# Tuning a two-helix minibinder against a type III secretion protein

The target is a type III secretion protein from Enterobacterales, possibly a single domain of it: MRRSINPEADLAETSANAELQQTFALLLPIRRQRLSRSERAQREQERALREANSQREAAEVQLEVCQQRYHQLRDSFAAGVQPQQRLMQGLNKERTANDARQGQQRELEQCQQRQTEQQQRLAQAQQETLARQRELEKLEYLIGESEVLQ

The starting binder has 74 residues: MSEEEAEEKKRRLLKMLAILMSLRGDIREEIKEIRKEGGDDEEFRKVLAKLLVYLYNERRIIRAIRREIRRLSS

The two are predicted to dock like this:
Amino acid sequence: MRRSINPEADLAETSANAELQQTFALLLPIRRQRLSRSERAQREQERALREANSQREAAEVQLEVCQQRYHQLRDSFAAGVQPQQRLMQGLNKERTANDARQGQQRELEQCQQRQTEQQQRLAQAQQETLARQRELEKLEYLIGESEVLQ
Amino acid sequence: MSEEEAEEKKRRLLKMLAILMSLRGDIREEIKEIRKEGGDDEEFRKVLAKLLVYLYNERRIIRAIRREIRRLSS
């Protein structure tokens, strides 16, 4: 078997294979760890969004309760003629129930704002995970391509 | 060298060149990311140094591979 050797080209090819393997060994665990960290961060945002949704739903129920109490007092007060002292007690109860309803409305609005902010944080975490997955997949593709050269 | 052997070597070198060029871009982006994240951490500095050495070596290797591809294409 006769070998035709270009020493510079043969050294370049051998050096390229060595550099590729060293680079893959260096980058692969880095990219795997980044992906893992981003997946954990995404799961944390998913939990936080579920909590925000639960808080909003609870605030909606409490607002409904406050609205029902307010309307019940308003309807019973309006339905009949009342002695003056009972009239004053009824107006105070209605005012207190309306204040509670308005307070619960503001709480619901705060829960809705927190939910919207959490949705945005989850979307950002999802985009980060996709980016880390794409960079890992690109590296895995190059590793596969280099193995065909062997 | 036979004509078949020269064509096979050229195909192999062209594929190796494509892989090296694609990885070079990835390494440059990785260096930017590490400088943003790590700064003064000794472990990040070691990784950064290895990546810079690989970029320097890749430049030389790419030039040599391109020269050989041109030679085999004459």

The site is helical and changes character along its length. At one end, target Glu8, Asp10, Glu13 and Glu145 meet binder lysines and arginines. The middle offers a largely nonpolar surface around target Leu20, Thr23, Leu26, Leu27 and Leu142. At the other end, target Arg31, Arg34, Arg132 and Lys138 meet acidic binder residues.

All structures and binding effects described here are computed, not measured. Each variant is built on the running best and compared with it.

## 1. p.Tyr54His

Against the running best, p.Tyr54His is predicted to bind more strongly. On binder helix 2, Tyr54 lies against target Glu19, Gln22, Thr23 and Leu26 and hydrogen-bonds to Gln22. Histidine still touches Glu19 and Gln22 but directs its hydrogen bond to Glu19. A smaller polar ring may suit this acidic neighbor better. The change is carried forward.

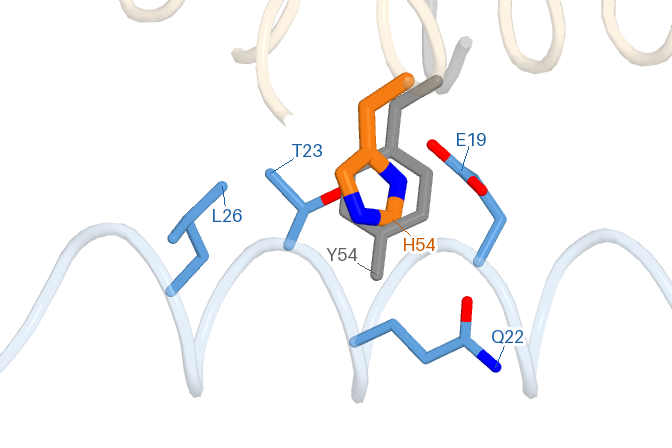
p.Tyr54His, with the old side chain gray, the new one orange, and target Glu19, Gln22, Thr23 and Leu26 blue. Only one of the repeated predictions is pictured each time, with dashes for its possible hydrogen bonds; the description keeps to bonds found in a majority of the models.

## 2. p.Asp26Thr + p.Leu51Ile

The p.Asp26Thr + p.Leu51Ile pair seems to do nothing to predicted binding. On binder helix 1, threonine gives up aspartate's salt bridges to target Arg31 and Lys138, although binder Glu29 picks up Lys138. On helix 2, Ile51 keeps target Leu26 and adds Leu27. Gains may offset losses, and neither change is kept.

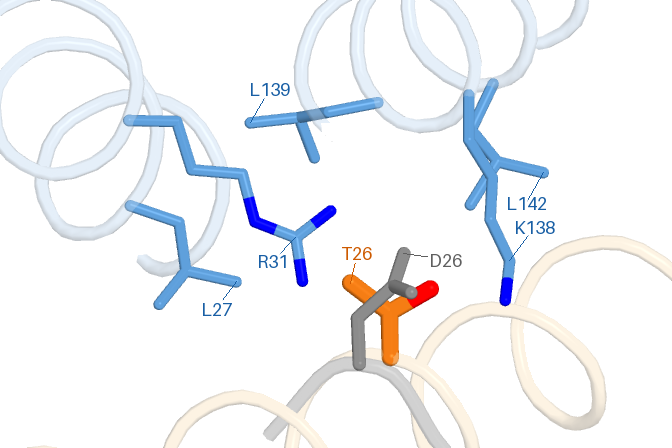
p.Asp26Thr beside target Leu27, Arg31, Lys138 and Leu142.

## 3. p.Lys15Leu + p.Glu30Ser

My read on p.Lys15Leu + p.Glu30Ser is a predicted loss in affinity. Both changes remove charges from binder helix 1. Leu15 still touches target Leu149 but cannot pair with Glu145. Ser30 loses the salt bridges to target Arg31 and Arg34 and only grazes Leu27 and Ile30. Either change could be responsible, and both are dropped.

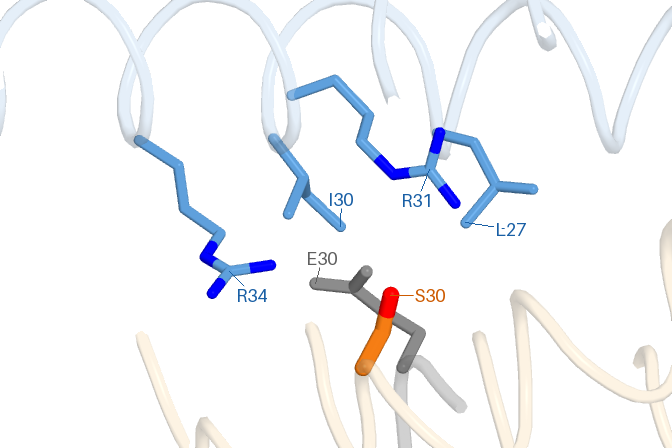
p.Glu30Ser beside target Leu27, Ile30, Arg31 and Arg34.

## 4. p.Glu68Phe

The note on p.Glu68Phe reads: predicted to be a far worse binder. Glu68, late in binder helix 2, rests against target Ala9. The variant cannot be placed reliably on the target, so its contacts are unknown. A bulky aromatic ring may fit poorly at this polar end of the site. Glutamate stays.

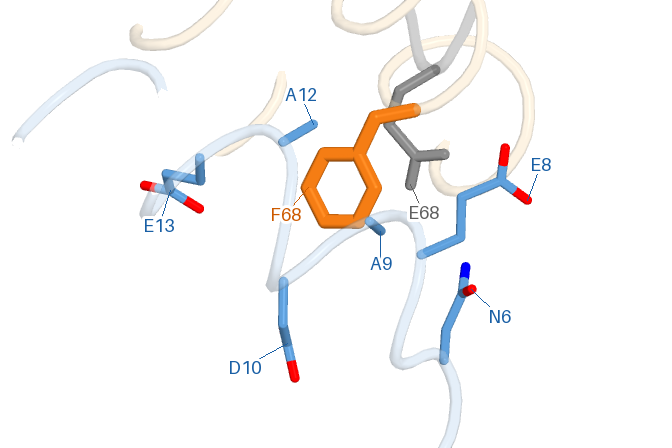
p.Glu68Phe laid onto the earlier design's pose, near target Asn6, Glu8, Ala9 and Ala12.

## 5. p.Glu30Gln + p.Arg71Leu

Compared with the running best, p.Glu30Gln + p.Arg71Leu is predicted to be far weaker. Glutamine removes the charge that pairs with target Arg31 and Arg34, while leucine replaces a binder arginine that brushes target Asn6 and Ala9. No trustworthy complex emerges, and the effects at these opposite ends of the interface cannot be separated. The pair is discarded.

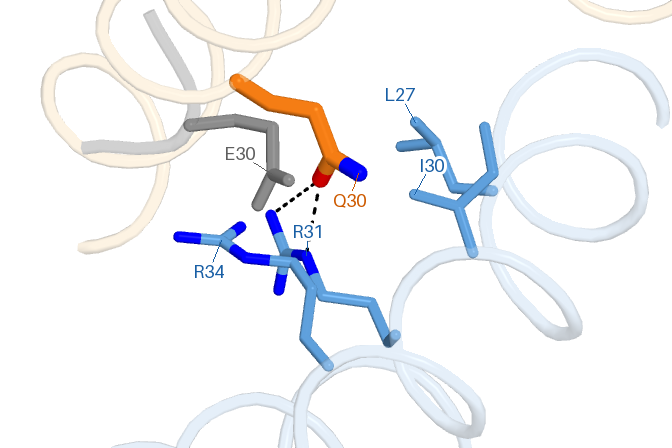
p.Glu30Gln with target Leu27, Ile30, Arg31 and Arg34.

## 6. p.Met16Ala + p.Leu51Ile

The p.Met16Ala + p.Leu51Ile pair seems to hurt predicted binding badly. From binder helix 1, Met16 reaches both target Glu13 and Leu149, while Leu51 on helix 2 meets target Leu26. The variant's placement is uncertain. Since Ile51 is tolerated in variant 2, suspicion falls on the bulk lost with alanine, though that change is not isolated. Neither is kept.

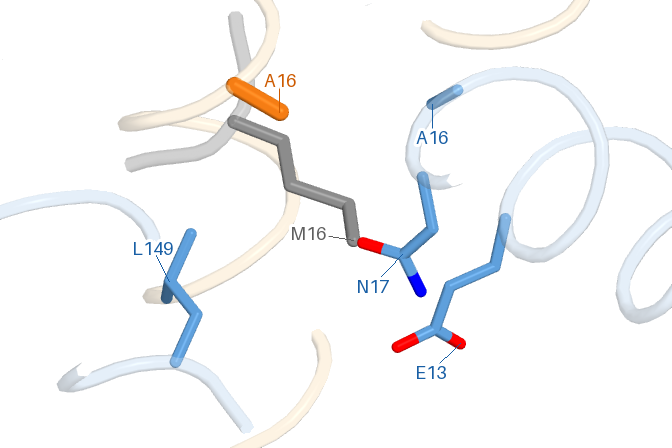
p.Met16Ala laid onto the earlier design's pose, among target Glu13, Ala16, Asn17 and Leu149.

## 7. p.Ile19Met + p.Lys50Ile

I read p.Ile19Met + p.Lys50Ile as making no real difference to predicted affinity. Binder Met19 retains isoleucine's contacts with target Leu20, Glu145 and Ser146 and extends to Leu149. Binder Ile50 touches target Leu26, as lysine does. The packing is largely preserved, which may explain the tie. The running best stands.

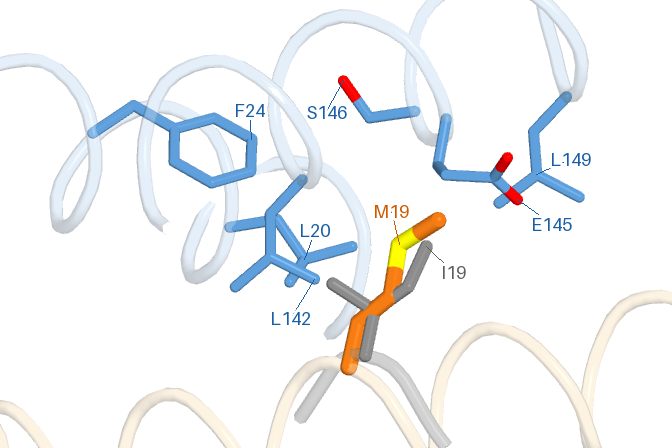
p.Ile19Met among target Leu20, Glu145, Ser146 and Leu149.

## 8. p.Asp26Ile + p.Glu68Val

The note on p.Asp26Ile + p.Glu68Val reads: predicted to be a better binder. Binder position 26 trades its salt bridges with target Arg31 and Lys138 for a backbone hydrogen bond with Arg31. Position 68 leaves target Ala9 and only skims Ile5. Elsewhere, binder Lys9 gains salt bridges to target Asp10 and Glu13, and binder Arg12 hydrogen-bonds to the backbone of target Leu149.

Removing a negative charge near the target's acidic end, without adding phenylalanine's bulk, might help. So might a nonpolar residue near the central leucines. Neither change can take sole credit, and both are carried forward.

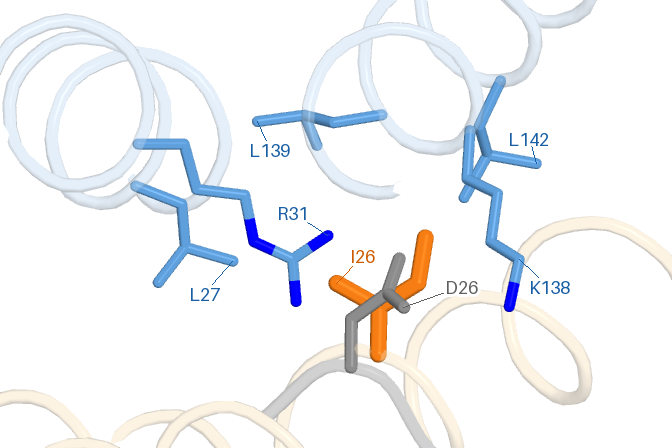
p.Asp26Ile beside target Leu27, Arg31, Lys138 and Leu142.

## 9. p.Lys15Arg + p.Leu23Phe

Against the running best, p.Lys15Arg + p.Leu23Phe is predicted to be weaker. Binder Arg15 keeps target Leu149 but loses the salt bridge to Glu145. Midway along helix 1, Leu23 touches target Thr23 and Leu142, and phenylalanine adds Leu20, Phe24 and Leu27. More contact need not mean a better fit, since the ring may crowd its neighbors. Both changes are dropped.

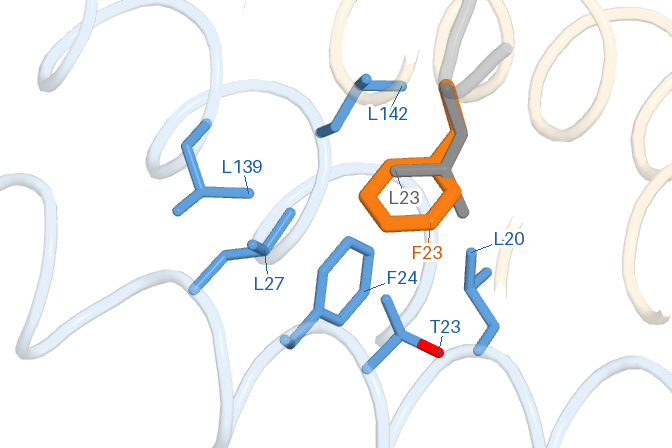
p.Leu23Phe among target Leu20, Thr23, Phe24, Leu27 and Leu142.

## 10. p.Glu30Ile + p.Lys50Gln

The p.Glu30Ile + p.Lys50Gln pair seems to leave predicted binding where it is. Binder Ile30 gives up salt bridges to target Arg31 and Arg34 but lies against target Leu27, Ile30 and Arg31. Binder Gln50 exchanges lysine's contacts with target Glu19, Gln22 and Thr23 for Leu26. Packing may compensate for the lost charge pairing. Neither change is adopted.

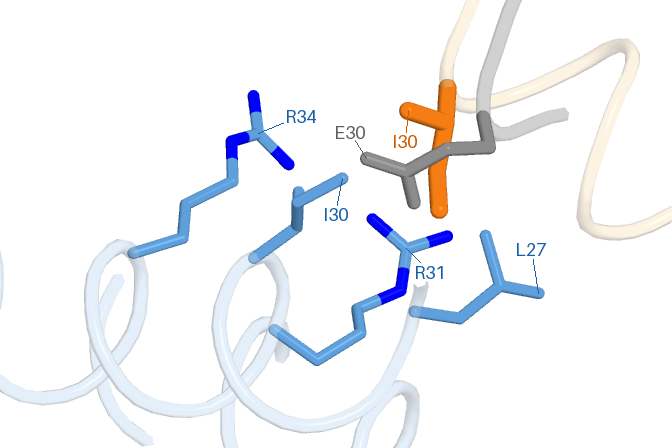
p.Glu30Ile facing target Leu27, Ile30, Arg31 and Arg34.

## 11. p.Glu30Ile + p.Ala64Tyr

My read on p.Glu30Ile + p.Ala64Tyr is no real difference in computed affinity. Isoleucine again swaps salt bridges for packing. On binder helix 2, Ala64 touches target Ala9, whereas tyrosine reaches Leu11 and Ala12. There appears to be room for a ring here but no net reward, so the running best stays.

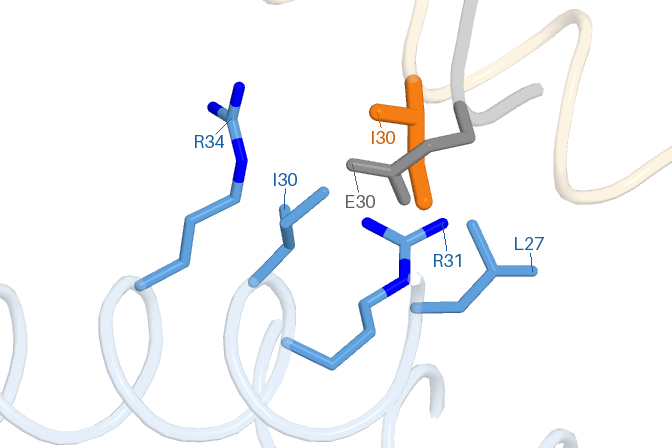
p.Glu30Ile near target Leu27, Ile30, Arg31 and Arg34.

## 12. p.Glu37Leu

The note on p.Glu37Leu reads: expected to be a far worse binder. Glu37, at the end of binder helix 1, forms salt bridges with target Arg34 and Arg37. Leucine cannot do this, and the variant has no dependable modelled position on the target. The charge pairing probably anchors this end of the helix. Glutamate is retained.

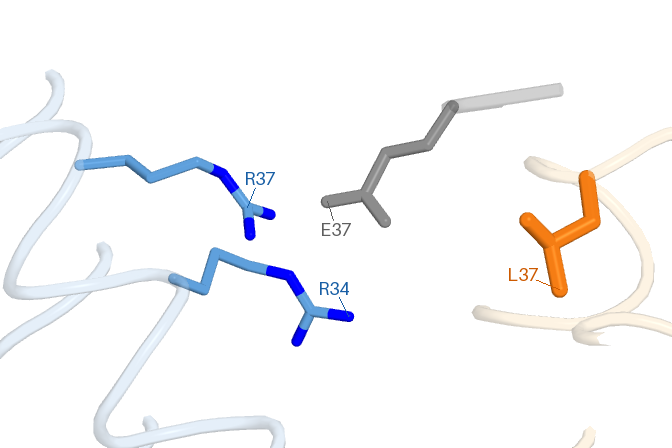
p.Glu37Leu laid onto the earlier design's pose, beside target Arg34 and Arg37.

## 13. p.Glu30Ile

Compared with the running best, p.Glu30Ile alone is predicted to be equivalent. The salt bridges to target Arg31 and Arg34 give way to packing against target Leu27, Ile30 and Arg31. Charge at binder position 30 is therefore dispensable in this background. Serine and glutamine may lack the compensating nonpolar surface, or their partner changes may explain variants 3 and 5. The change is not kept.

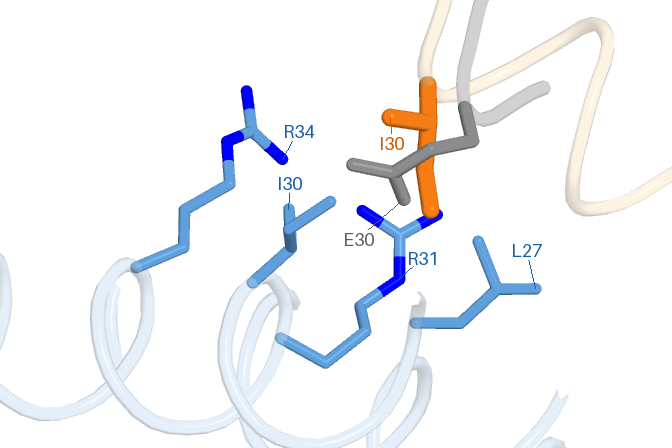
p.Glu30Ile with target Leu27, Ile30, Arg31 and Arg34.

## 14. p.Met16Ile

The p.Met16Ile change seems to do nothing to modelled binding. In the running best, binder Met16 touches target Ala16, Asn17 and Leu149, while isoleucine settles against Glu13. Read alongside variant 6, this suggests that nonpolar bulk matters here more than any particular contact. Methionine stays.

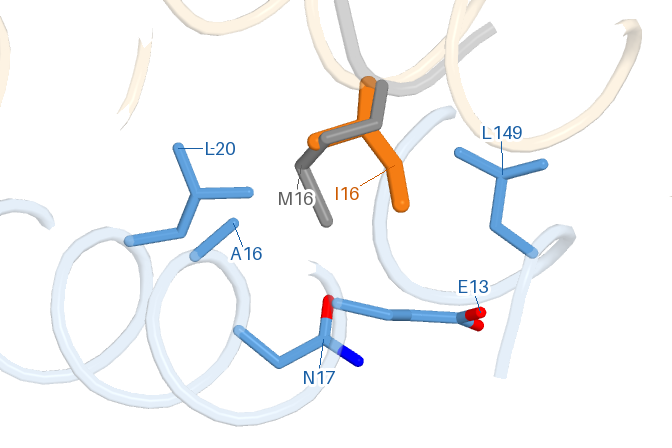
p.Met16Ile among target Glu13, Ala16, Asn17 and Leu149.

## 15. p.Lys15Arg

I read p.Lys15Arg as leaving predicted affinity about the same. Like lysine, arginine pairs with target Glu145 and touches Leu149, and it adds contact with Val148 and a hydrogen bond to the Glu145 backbone. Its harmlessness alone points to binder Phe23, by itself or in combination, as the trouble in variant 9. Lysine stays.

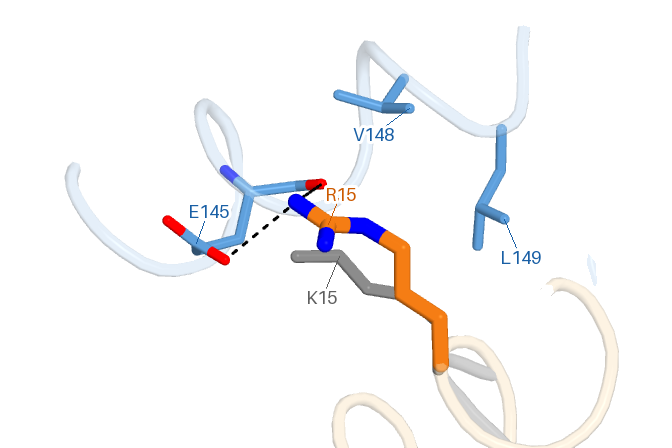
p.Lys15Arg beside target Glu145, Val148 and Leu149.

## 16. p.Ile19Leu + p.Glu30Ile

The note on p.Ile19Leu + p.Glu30Ile reads: predicted to be neutral. Binder Leu19 preserves contact with target Leu20, Leu142 and Ser146 and adds Glu145, while binder Ile30 repeats its exchange of charge for packing. Together with variant 7, this suggests that position 19 accepts several similarly sized nonpolar side chains. The running best is unchanged.

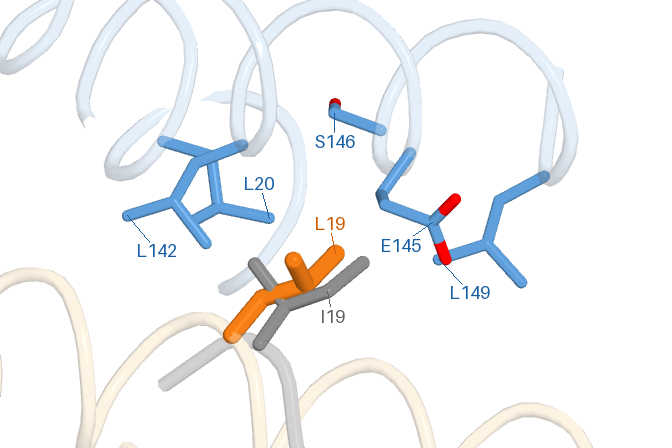
p.Ile19Leu among target Leu20, Leu142, Glu145 and Ser146.

## 17. p.Glu58Ser

Against the running best, p.Glu58Ser is computed to be equivalent. Glu58, on binder helix 2, has no consistent target partner in this background, and serine only brushes target Glu19. There seems to be little to lose or gain by shortening it, and the change is not adopted.

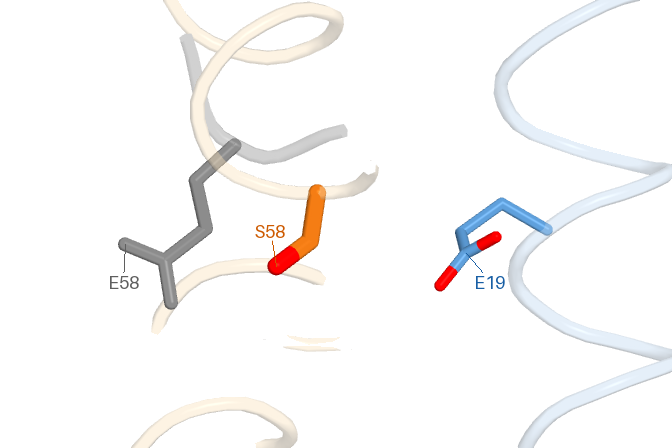
p.Glu58Ser near target Glu19, with the old binder laid onto the new pose.

## 18. p.Leu23Ala + p.Glu30Ile

The p.Leu23Ala + p.Glu30Ile pair seems to have no real effect on predicted binding. Alanine reduces leucine's packing against target Thr23 and Leu142 to a faint touch, and binder Ile30 behaves as before. The contacts do not explain why trimming so central a residue costs so little. Neither change is kept.

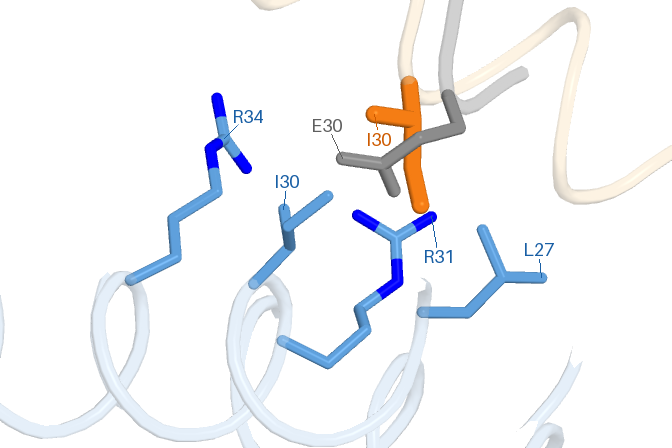
p.Glu30Ile beside target Leu27, Ile30, Arg31 and Arg34.

## 19. p.Val47Ile

My read on p.Val47Ile is no real difference in expected affinity. Val47, on binder helix 2, only skims target Leu26, Leu27 and Ile30, and isoleucine merely grazes the last of these. The extra carbon apparently creates no firm packing, so valine stays.

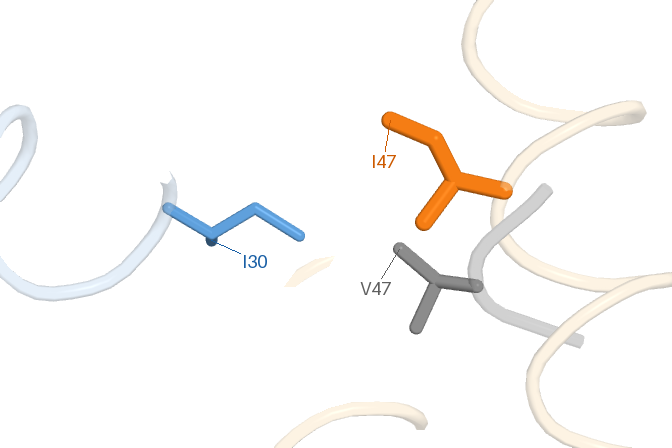
p.Val47Ile near target Ile30, with the old binder laid onto the new pose.

## The final design

The overall best is variant 8, which carries p.Asp26Ile + p.Tyr54His + p.Glu68Val and is predicted to bind far better than the starting design.

Its sequence is: MSEEEAEEKKRRLLKMLAILMSLRGIIREEIKEIRKEGGDDEEFRKVLAKLLVHLYNERRIIRAIRRVIRRLSS

The interface is modelled with confidence. Here binder His54 lies against target Glu19, Leu20 and Thr23 and hydrogen-bonds to Thr23, so the Glu19 hydrogen bond of variant 1 is not a fixed feature.

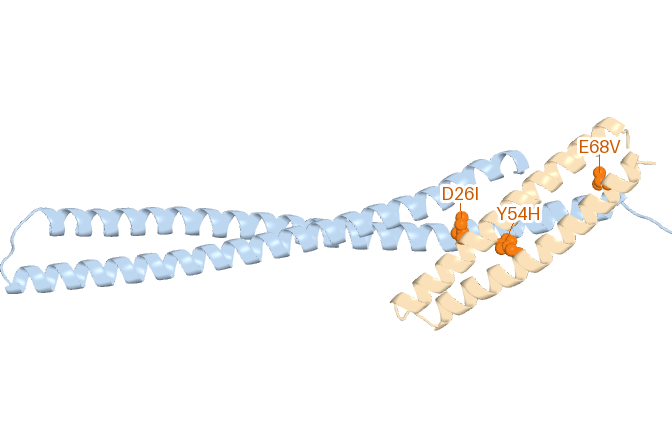
The final complex, with the target pale blue, the binder pale orange, and the side chains that differ from the start as orange spheres.

## What this target wants

The predictions favor a nonpolar middle flanked by complementary charges. At the target's basic end, the clearest preference is for an acid at binder position 37, facing target Arg34 and Arg37. Binder position 30 can be glutamate or isoleucine. At the acidic end, binder Lys9 and Arg12 supply salt bridges, although neither is varied, and lysine or arginine serves at position 15, opposite target Glu145.

Between these ends, the predictions favor medium-sized nonpolar binder residues: methionine or isoleucine at 16, and isoleucine, leucine or methionine at 19. Position 23 accepts leucine and even alanine. Histidine is preferred to tyrosine at 54, while Ile26 and Val68 are supported only as a pair.

On the binder, the predictions argue against leucine at 37, phenylalanine at 68 and probably phenylalanine at 23. Alanine at 16 is suspect, and p.Lys15Leu + p.Glu30Ser and p.Glu30Gln + p.Arg71Leu are disfavored as combinations. Added contacts alone are a poor guide here, because several variants gain them with no predicted benefit.